# Designing a minibinder against a DUF4157 domain

A methionine set among prolines marked this site on a DUF4157 domain-containing protein from Actinomycetes. Its loop lay between a hydrophobic face and a patch of tryptophans and tyrosines, with arginines around the rim. All structures and effects described here were computed, with designs compared by interface scores, and none was measured experimentally.

Target sequence: MAGRWHVARTLLTAVNGTTGAGLLLALITRTRVRRGRDGVLIAEGWRLPMPPASCFTVGSVIITRRSAEWLLAEERAALLAHESRHAGQYAVLGPLFWPAYWVACGWSFTATGSYGVRNFFERHAGLKDGGYPEDLPLRPWLQRLKR

Starting binder sequence: DRLLRRQSRVLKEAGRAIFAAAGPEAARLYEEFLDNDDDDDDSEEAERRRAYLKDQSAFYFPFFFFLIFFVALLDLQ

The two are predicted to dock like this:
Amino acid sequence: MAGRWHVARTLLTAVNGTTGAGLLLALITRTRVRRGRDGVLIAEGWRLPMPPASCFTVGSVIITRRSAEWLLAEERAALLAHESRHAGQYAVLGPLFWPAYWVACGWSFTATGSYGVRNFFERHAGLKDGGYPEDLPLRPWLQRLKR
Amino acid sequence: DRLLRRQSRVLKEAGRAIFAAAGPEAARLYEEFLDNDDDDDDSEEAERRRAYLKDQSAFYFPFFFFLIFFVALLDLQ
């Protein structure tokens, strides 16, 4: 069953254009694209100062500041799984993922002061696997500052 | 590469503006991120800093991708 999903995910992100967007992003930032696992691609060596993340996903392209070997290592299996679940979100929603993610960010921020902790898409991908705290809505200084 | 350096400058300026608006602590942590040789930095502190900055900038991720594309388009002019 999982193998059919990985093929469908790859095909859907290719057809809906989000993998194309990821590949274009890698091309214009000179980020080398390598073959990943389970039908995803890895663009390695991200050198721009934003986003300030170890890796992020566009379509079926997972972009990392480190090497593909670093991301594919057993120690990063949870992180790779997290980013692969984002590829599934791109497969389901296509380019509509971006406005939907924005809405989820807004909700999470108004509820907690964090764009990610209560973001549906980040929770679906696995908050802990992506480096987010799972149970701490601790941004009270943001709520106090807004007063 | 000329394009990469321009993209880096534009994104750095945008990042500084975003984190300055978020507060002085966020701005300080972003400056530490920029100054840190973080290609190999796996320390718990460095990972917490990256996670915090990622969360504080998550709303702006599509904007950063648009800026990267826009700078590339202008460079062709």
């Amino acid at each position: 069953m999982a193998g059919r999903w990985h093929v469908a995910r790859t095909l859907l992100t290719a057809v809906n254009g989000t993998t194309g967007a990821g590949l274009l992003l890698a091309l214009i930032t000179r980020t080398r694209v390598r073959r990943g696992r389970d039908g995803v691609l890895i663009a390695e060596g991200w050198r721009l100062p934003m986003p300030p993340a170890s890796c992020f996903t566009v379509g079926s392209v997972i972009i990392t500041r480190r090497s593909a070997e670093w991301l594919l290592a057993e120690e990063r299996a949870a992180l790779l799984a997290h980013e692969s679940r984002h590829a599934g979100q791109y497969a389901v929603l296509g380019p509509l993922f971006w406005p939907a993610y924005w809405v989820a960010c807004g909700w999470s921020f108004t509820a907690t002061g964090s764009y990610g902790v209560r973001n549906f898409f980040e929770r679906h991908a696995g908050l802990k696997d992506g480096g987010y705290p799972e149970d701490l809505p601790l941004r009270p200084w943001l709520q106090r500052l807004k007063r | 590469d000329r394009l990469l350096r321009r993209q880096s400058r534009v994104l750095k300026e945008a990042g500084r503006a975003i984190f300055a608006a978020a507060g002085p602590e966020a701005a300080r942590l972003y400056e530490e991120f920029l100054d840190n040789d973080d290609d190999d930095d796996d320390s718990e502190e460095a990972e917490r800093r990256r996670a915090y900055l990622k969360d504080q900038s998550a709303f702006y991720f599509p904007f950063f991708f648009f800026l990267i594309f826009f700078v590339a388009l202008l460079d062709l002019q």

The 77-residue binder had four helices, with an acidic loop between the second and third. Every mutation was made in the binder, and each mutant was compared with the working design, the best one found up to that point.

## The proline-rich loop and the hydrophobic face

The first mutant combined Ala22Val, Asp41Asn and Leu53His. Ala22 had no steady contact, Asp41 grazed the target's Arg66, and Leu53 packed against the target's Pro52. It was predicted to bind far worse, and no reliable complex emerged. Polar histidine may have been a poor partner for the proline ring, although the other mutations could also have been responsible.

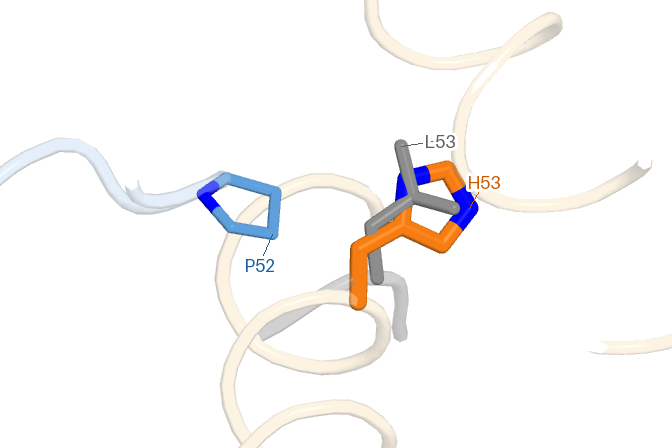
Leu53His beside the target's Pro52, with the old side chain gray, the new one orange and target residues blue. In every panel, a dashed line is a polar contact in that particular model; the text follows the consensus of the predictions, so the two can differ.

Asp40Gln, Asp55Gln and Ile68Trp came next. Asp40 brushed the target's Arg66. Asp55 hydrogen-bonded to the target's Ser114 and the backbone of Tyr115 and Gly116, and packed against its Tyr132. Ile68 rested on the target's Leu25, Ile28, Trp46 and Leu48. The set was expected to hurt severely, and the binder could not be placed with confidence. Glutamine may have overshot backbone groups suited to a short carboxylate, or tryptophan may have crowded the hydrophobic face.

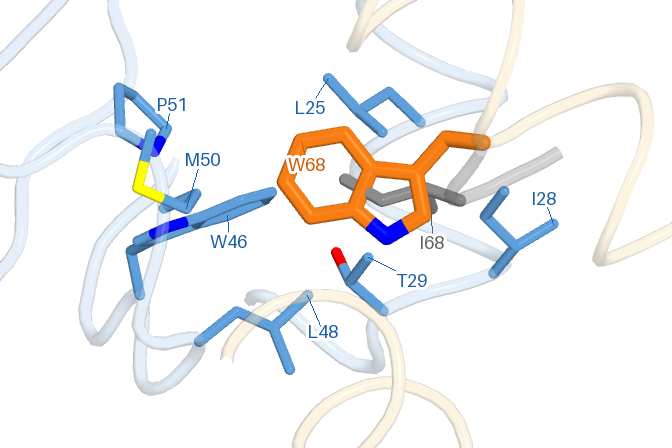
Ile68Trp among target residues including Leu25, Ile28, Trp46 and Leu48.

Another mutant carried Gln7Ile, Asp39Ala and Phe59Pro. Gln7 packed on the target's Leu48, and Asp39 made a backbone hydrogen bond to its Arg66. Phe59 lay against the target's Trp102, Cys105 and Tyr115, with a backbone hydrogen bond to Trp102. Together the mutations were predicted to be harmless, without bringing a gain. Ile7 and Ala39 preserved the old contacts, while Pro59 kept Cys105 and Tyr115 but lost Trp102. The large phenyl ring appeared dispensable.

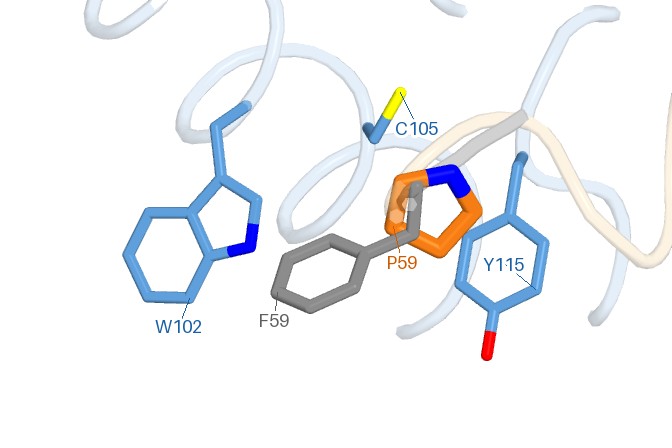
Phe59Pro with the target's Trp102, Cys105 and Tyr115.

Leu34Phe, Leu53Met and Ala72Ile were tried together. Leu34 only just reached the target's Pro49, Leu53 covered its Pro52, and Ala72 sat against its Ile28. This mutant was far inferior by the score and had no dependable binding geometry. Added bulk at 34 or 72 may have pushed the surfaces apart. Alternatively, since histidine and methionine at 53 both accompanied large losses, that position may have needed leucine's branched shape.

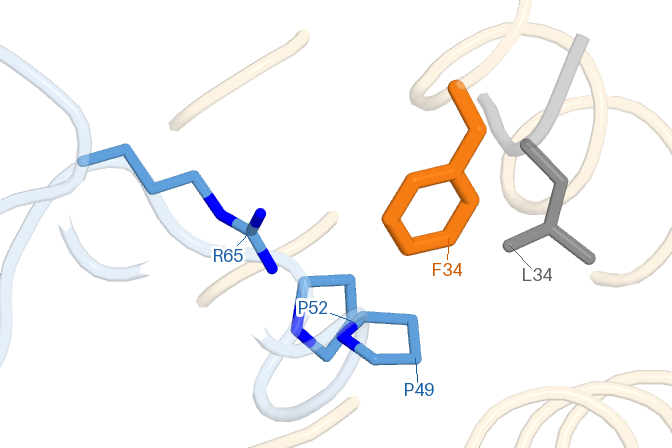
Leu34Phe near the target's Pro49, Pro52 and Arg65.

Phe19Ala, Ala22Tyr and Asp40Asn followed. Phe19 packed on the target's Met50, Ala22 had no regular partner, and Asp40 skimmed the target's Arg66. The combination was predicted to weaken binding. Ala19 no longer reached Met50, Tyr22 merely grazed the target's Phe109 and Tyr115, and Asn40 stayed at the edge of Arg66. Removing an aromatic ring from the methionine was a plausible cause, though it was not tested separately.

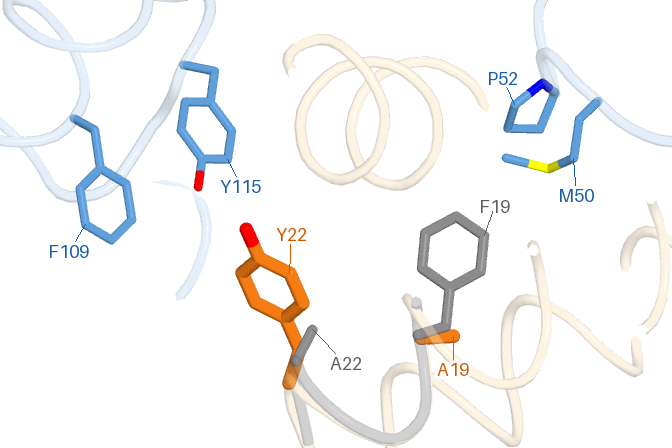
Phe19Ala and Ala22Tyr with the target's Met50, Pro52, Phe109 and Tyr115.

## The rim of the interface

Ala21Ser altered a first-helix residue with no steady target contact. It was predicted to leave binding about the same. Serine found no partner either, so its hydroxyl probably had little bearing on the interface.

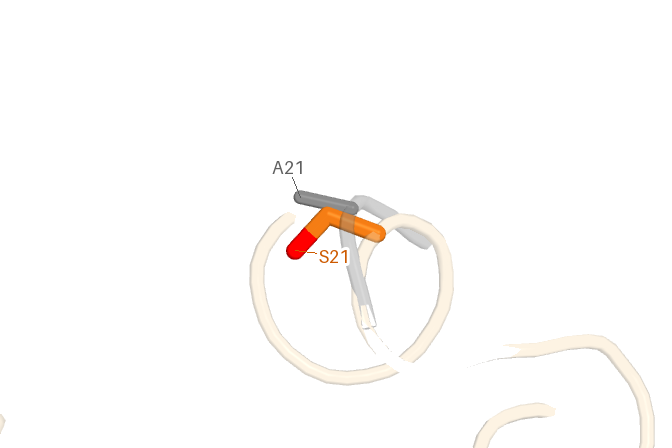
Ala21Ser, with no target residue close enough to be drawn.

Gln7Ile was then tested alone, where glutamine had packed on the target's Leu48. The mutant was about level by the score. Ile7 kept that contact and the binder's Lys12 gained one with the target's Pro49, but the binder's Ile68 lost the target's Ile28 and Leu48. Gains and losses in packing may have cancelled.

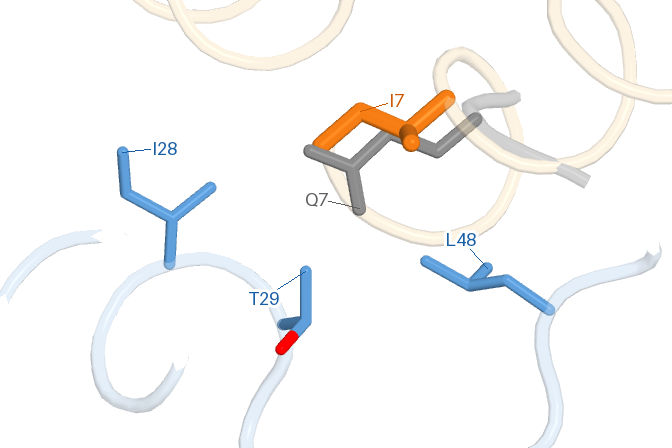
Gln7Ile with the target's Ile28, Thr29 and Leu48.

Lys54Arg replaced a third-helix lysine that lay against the target's Ala53 and Tyr132. It was expected neither to help nor to hurt. Arginine retained Ala53, hydrogen-bonded to Tyr132 and formed a salt bridge with the target's Glu122. Such polar pairs must displace water, which may explain why they brought no net benefit.

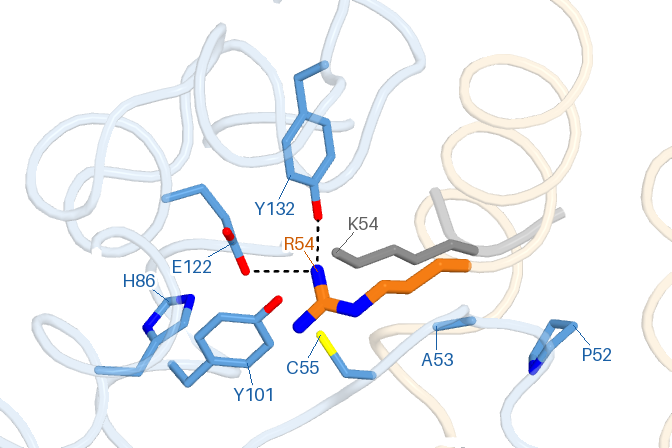
Lys54Arg among target residues including Ala53, Glu122 and Tyr132.

The next mutant joined Phe33Leu, Asp41Ala and Ala51Met. Phe33 packed on the target's Pro49, Pro52 and Arg65, while Asp41 and Ala51 lightly touched its Arg66 and Gly131, respectively. It was predicted to bind about equally well. Leu33 kept only a glancing contact with Pro52, Ala41 made a backbone hydrogen bond to Arg66, and Met51 packed on the target's Gly131 and Tyr132. These additions may have offset the missing ring.

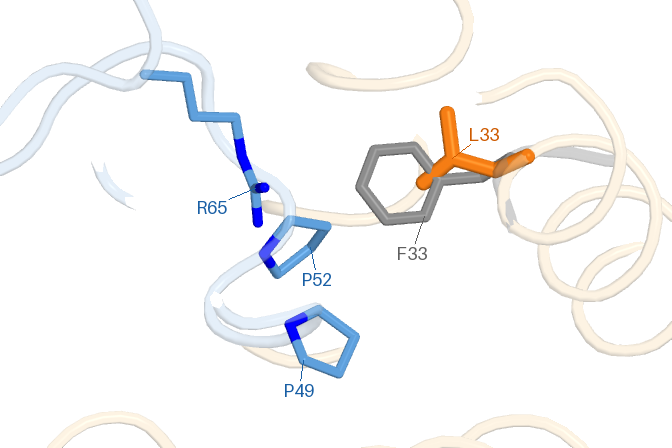
Phe33Leu beside the target's Pro49, Pro52 and Arg65.

Asp40Thr changed an acidic-loop residue that just brushed the target's Arg66. It was predicted to be harmless. Threonine touched the arginine just as lightly, suggesting that this charge mattered little. The starting binder remained the working design.

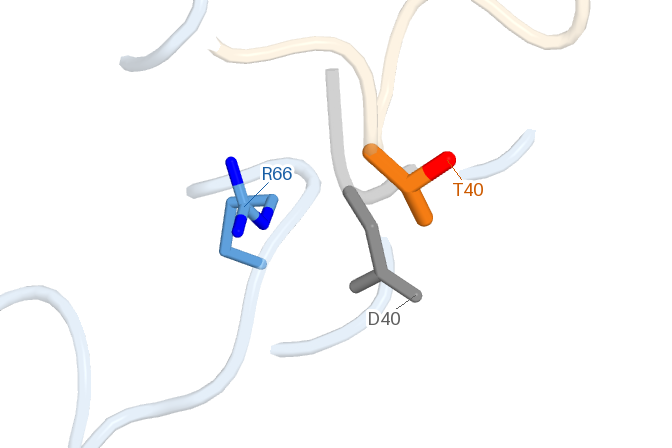
Asp40Thr next to the target's Arg66.

## The aromatic patch and the contacts around Leu48

Leu11Val, Ala58Arg and Ile68Asp were made together. Leu11 spanned the target's Leu48, Pro49 and Met50, Ala58 grazed its Tyr101, Cys105 and Tyr115, and Ile68 sat on its hydrophobic face. The set was predicted to be very harmful, and no credible docked arrangement resulted. Each mutation had a possible liability: valine shortened a packing side chain, arginine added bulk, and aspartate put a charge against nonpolar residues. Like tryptophan earlier, aspartate departed widely from isoleucine's medium-sized aliphatic character.

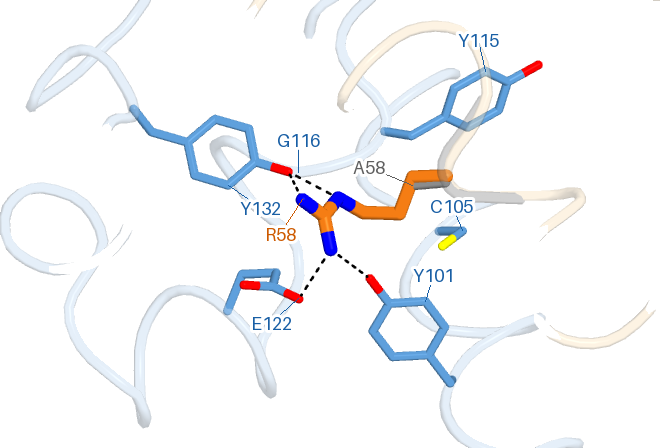
Ala58Arg among target residues including Tyr101, Cys105, Tyr115 and Glu122.

Gln7Ile and Phe59Pro returned, now with Asp37Met. Gln7 touched the target's Leu48, Phe59 touched its Trp102, Cys105 and Tyr115, and Asp37 had no steady partner. This mutant was predicted to bind better and became the working design.

Ile7 stayed on Leu48, and Pro59 kept Tyr115 and the backbone hydrogen bond to Trp102. Met37 packed on the target's Pro49, as the binder's Lys12 and Leu34 now did too. Nonpolar cover for that proline may have helped, since the other two mutations had earlier been neutral. That earlier mutant also contained Asp39Ala, however, so the effect of Met37 was not cleanly isolated.

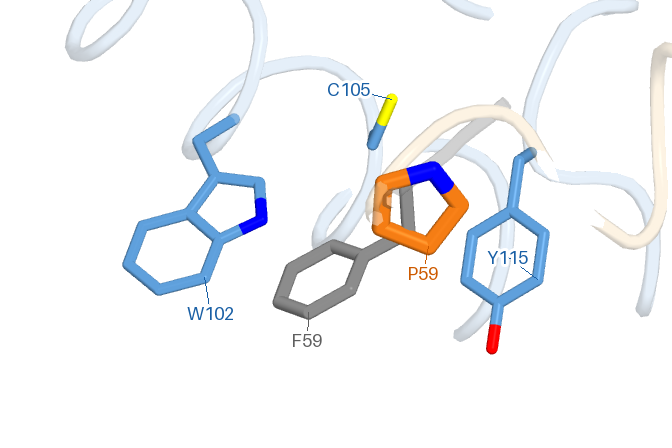
Phe59Pro beside the target's Trp102, Cys105 and Tyr115.

Pro62Leu changed a residue early in the fourth helix, which in the working design packed on the target's Trp98. The mutation was predicted to strengthen binding and was carried forward. Leu62 had the same partner, while the binder's Phe61 and Phe66 lost the target's Pro51 and Trp98, respectively, so the contacts did not explain the gain. Leucine may have fitted the indole ring better, or steadied the helix by supplying the backbone NH that proline lacks.

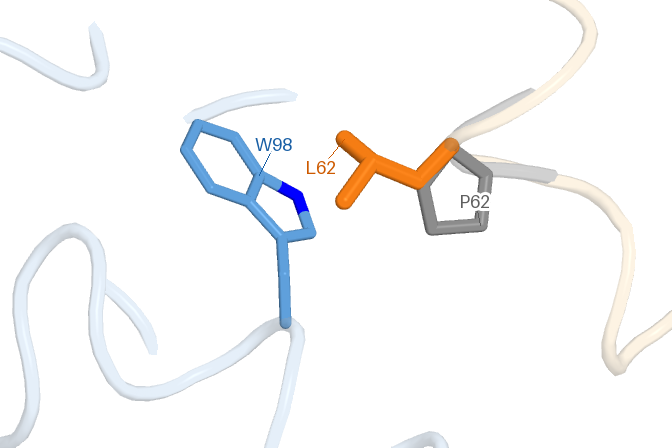
Pro62Leu against the target's Trp98.

Asp1Glu, Ile7Leu and Ala58Met were then combined. Asp1 formed a salt bridge with the target's Arg30, Ile7 packed on its Leu48, and Ala58 now packed on its Tyr115. The mutant was predicted to bind much worse. Glu1 lost the salt bridge and Leu7 kept Leu48. Met58 reached the target's Tyr101, Cys105, Tyr115, Gly116, Glu122 and Tyr132, but the binder's Phe65 and Ile68 lost the target's Val58 and Thr29, respectively. Methionine, like arginine before it, may have been too large, though the lost salt bridge could also have contributed.

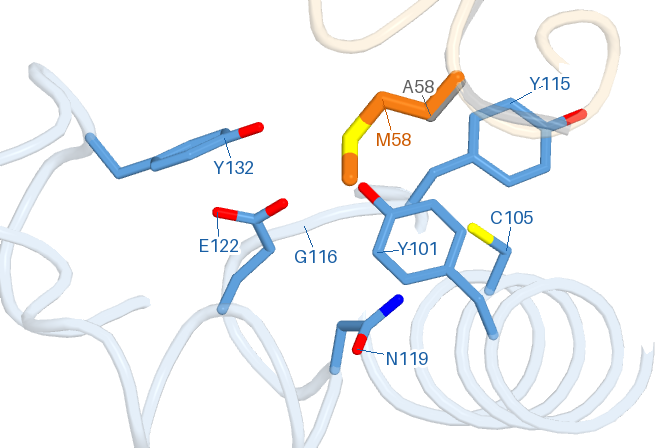
Ala58Met among target residues including Tyr101, Tyr115, Glu122 and Tyr132.

## The acidic loop and the neighboring helices

Asn36Gly altered the end of the second helix, where asparagine had no steady target contact. No real change in binding was predicted. Glycine made no contact either, and any added flexibility seemed to be tolerated.

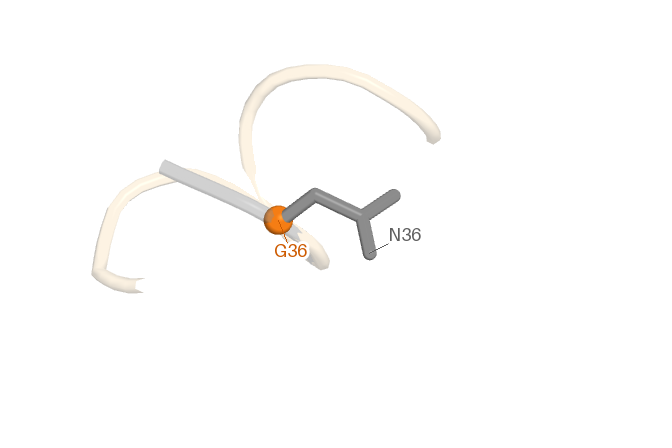
Asn36Gly, with no target residue near enough to show.

Another mutant brought together Ala21Ser, Asp39Ala and Ser57Ala. Neither Ala21 nor Asp39 had a steady partner in the working design, and Ser57 skimmed the target's Met50 and Pro52. The result was about equal by the score. Ala57 kept the same faint contacts and the other two positions stayed clear, suggesting that the serine hydroxyl at 57 was unnecessary.

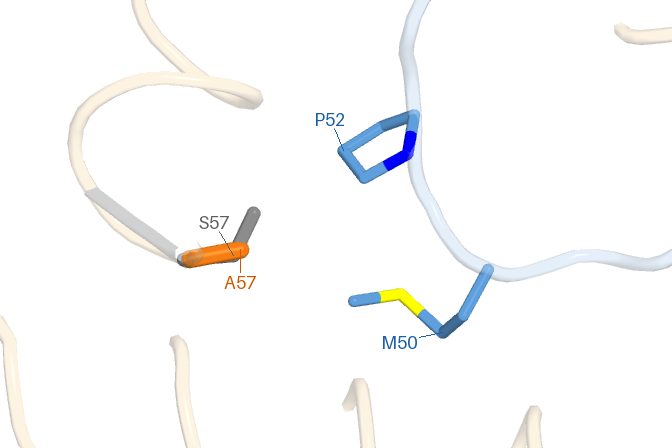
Ser57Ala near the target's Met50 and Pro52.

Asp39Ala was also tried with Phe61Gln and Leu76Ala. Phe61 packed on the target's Phe56 and Trp98, whereas Asp39 and Leu76 had no regular contact. The set was expected to help, and all three mutations entered the working design. Gln61 only brushed the target's Phe56 and Thr57, Ala39 and Ala76 touched nothing steadily, and the binder's Met37 gained the target's Leu48. The contacts offered no clear explanation, although removing the phenyl ring may have let the fourth helix settle more comfortably.

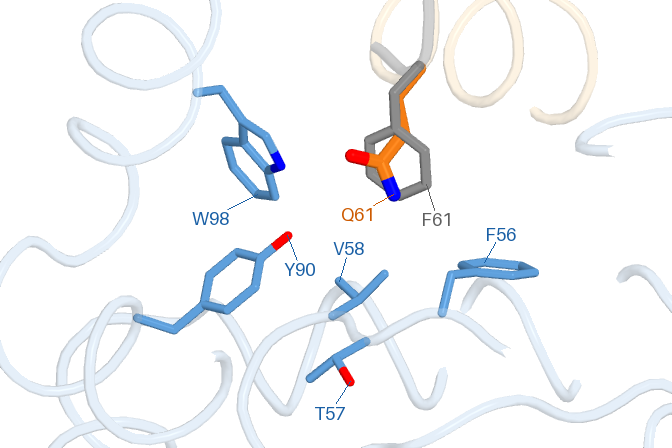
Phe61Gln among target residues including Phe56, Thr57 and Trp98.

Phe33Gln, Asp55Tyr and Ala58Leu formed a further mutant. Phe33 packed on the target's Pro49, Pro52 and Arg65, Asp55 hydrogen-bonded to its Ser114–Gly116 loop, and Ala58 lightly touched its Tyr101, Cys105 and Tyr115. The mutant was inferior by the score and was not kept. Gln33 traded its packing for a hydrogen bond to the Pro52 backbone. Tyr55 lost the hydrogen bonds and only grazed the target's Tyr115 and Tyr132, on which Leu58 now packed. The loss fitted a preference for aspartate at 55 and a small residue at 58, without establishing either.

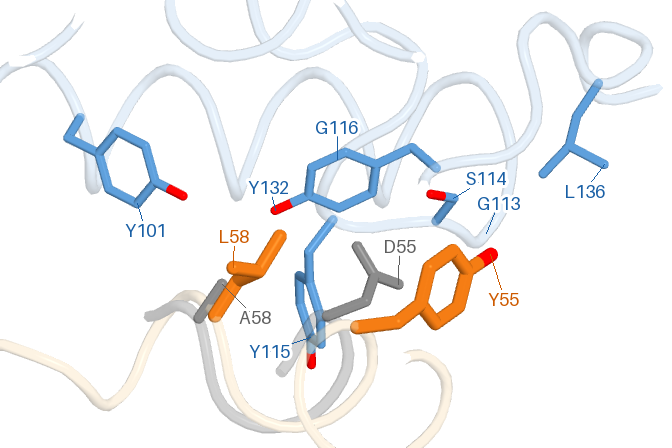
Asp55Tyr and Ala58Leu among target residues including Ser114, Tyr115, Gly116 and Tyr132.

## What this target wants from a binder

The best design carried Gln7Ile, Asp37Met, Asp39Ala, Phe59Pro, Phe61Gln, Pro62Leu and Leu76Ala. It was predicted to bind far better than the starting binder, with a confidently modelled interface.

Final binder sequence: DRLLRRISRVLKEAGRAIFAAAGPEAARLYEEFLDNMDADDDSEEAERRRAYLKDQSAPYQLFFFFLIFFVALLDAQ

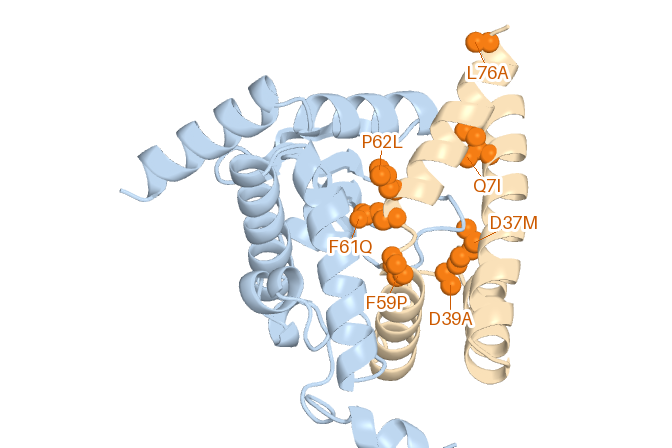
The final complex, with the target pale blue, the binder pale orange and side chains that differ from the start as orange spheres.

The predictions favored nonpolar cover for the target's Leu48–Pro52 loop, supplied by the binder's Ile7, Leu11, Phe19, Tyr30, Phe33, Leu34, Met37, Leu53 and Phe64. They also favored hydrophobic packing along the fourth helix. There the binder's Phe65, Ile68, Phe69 and Ala72 covered the face around the target's Leu25 and Ile28, and its Leu62 met the target's Trp98. Leucine in place of proline at 62 was the only gain traced to a single mutation.

Among polar contacts, the preferred designs kept the binder's Asp55 against the target's Ser114–Gly116 loop, Asp1 against its Arg30, and Asp42 against its Arg66. Binder positions 21, 36, 39 and 40 tolerated change, and neither 59 nor 61 needed an aromatic ring.

The predictions argued against enlarging the binder's Ala58, replacing Leu53 or Asp55, stripping the ring from Phe19, or putting a charged or very bulky residue at 68, though each warning came from mutants with several mutations. Overall, they favored side chains sized to their space over those that simply reached more of the target.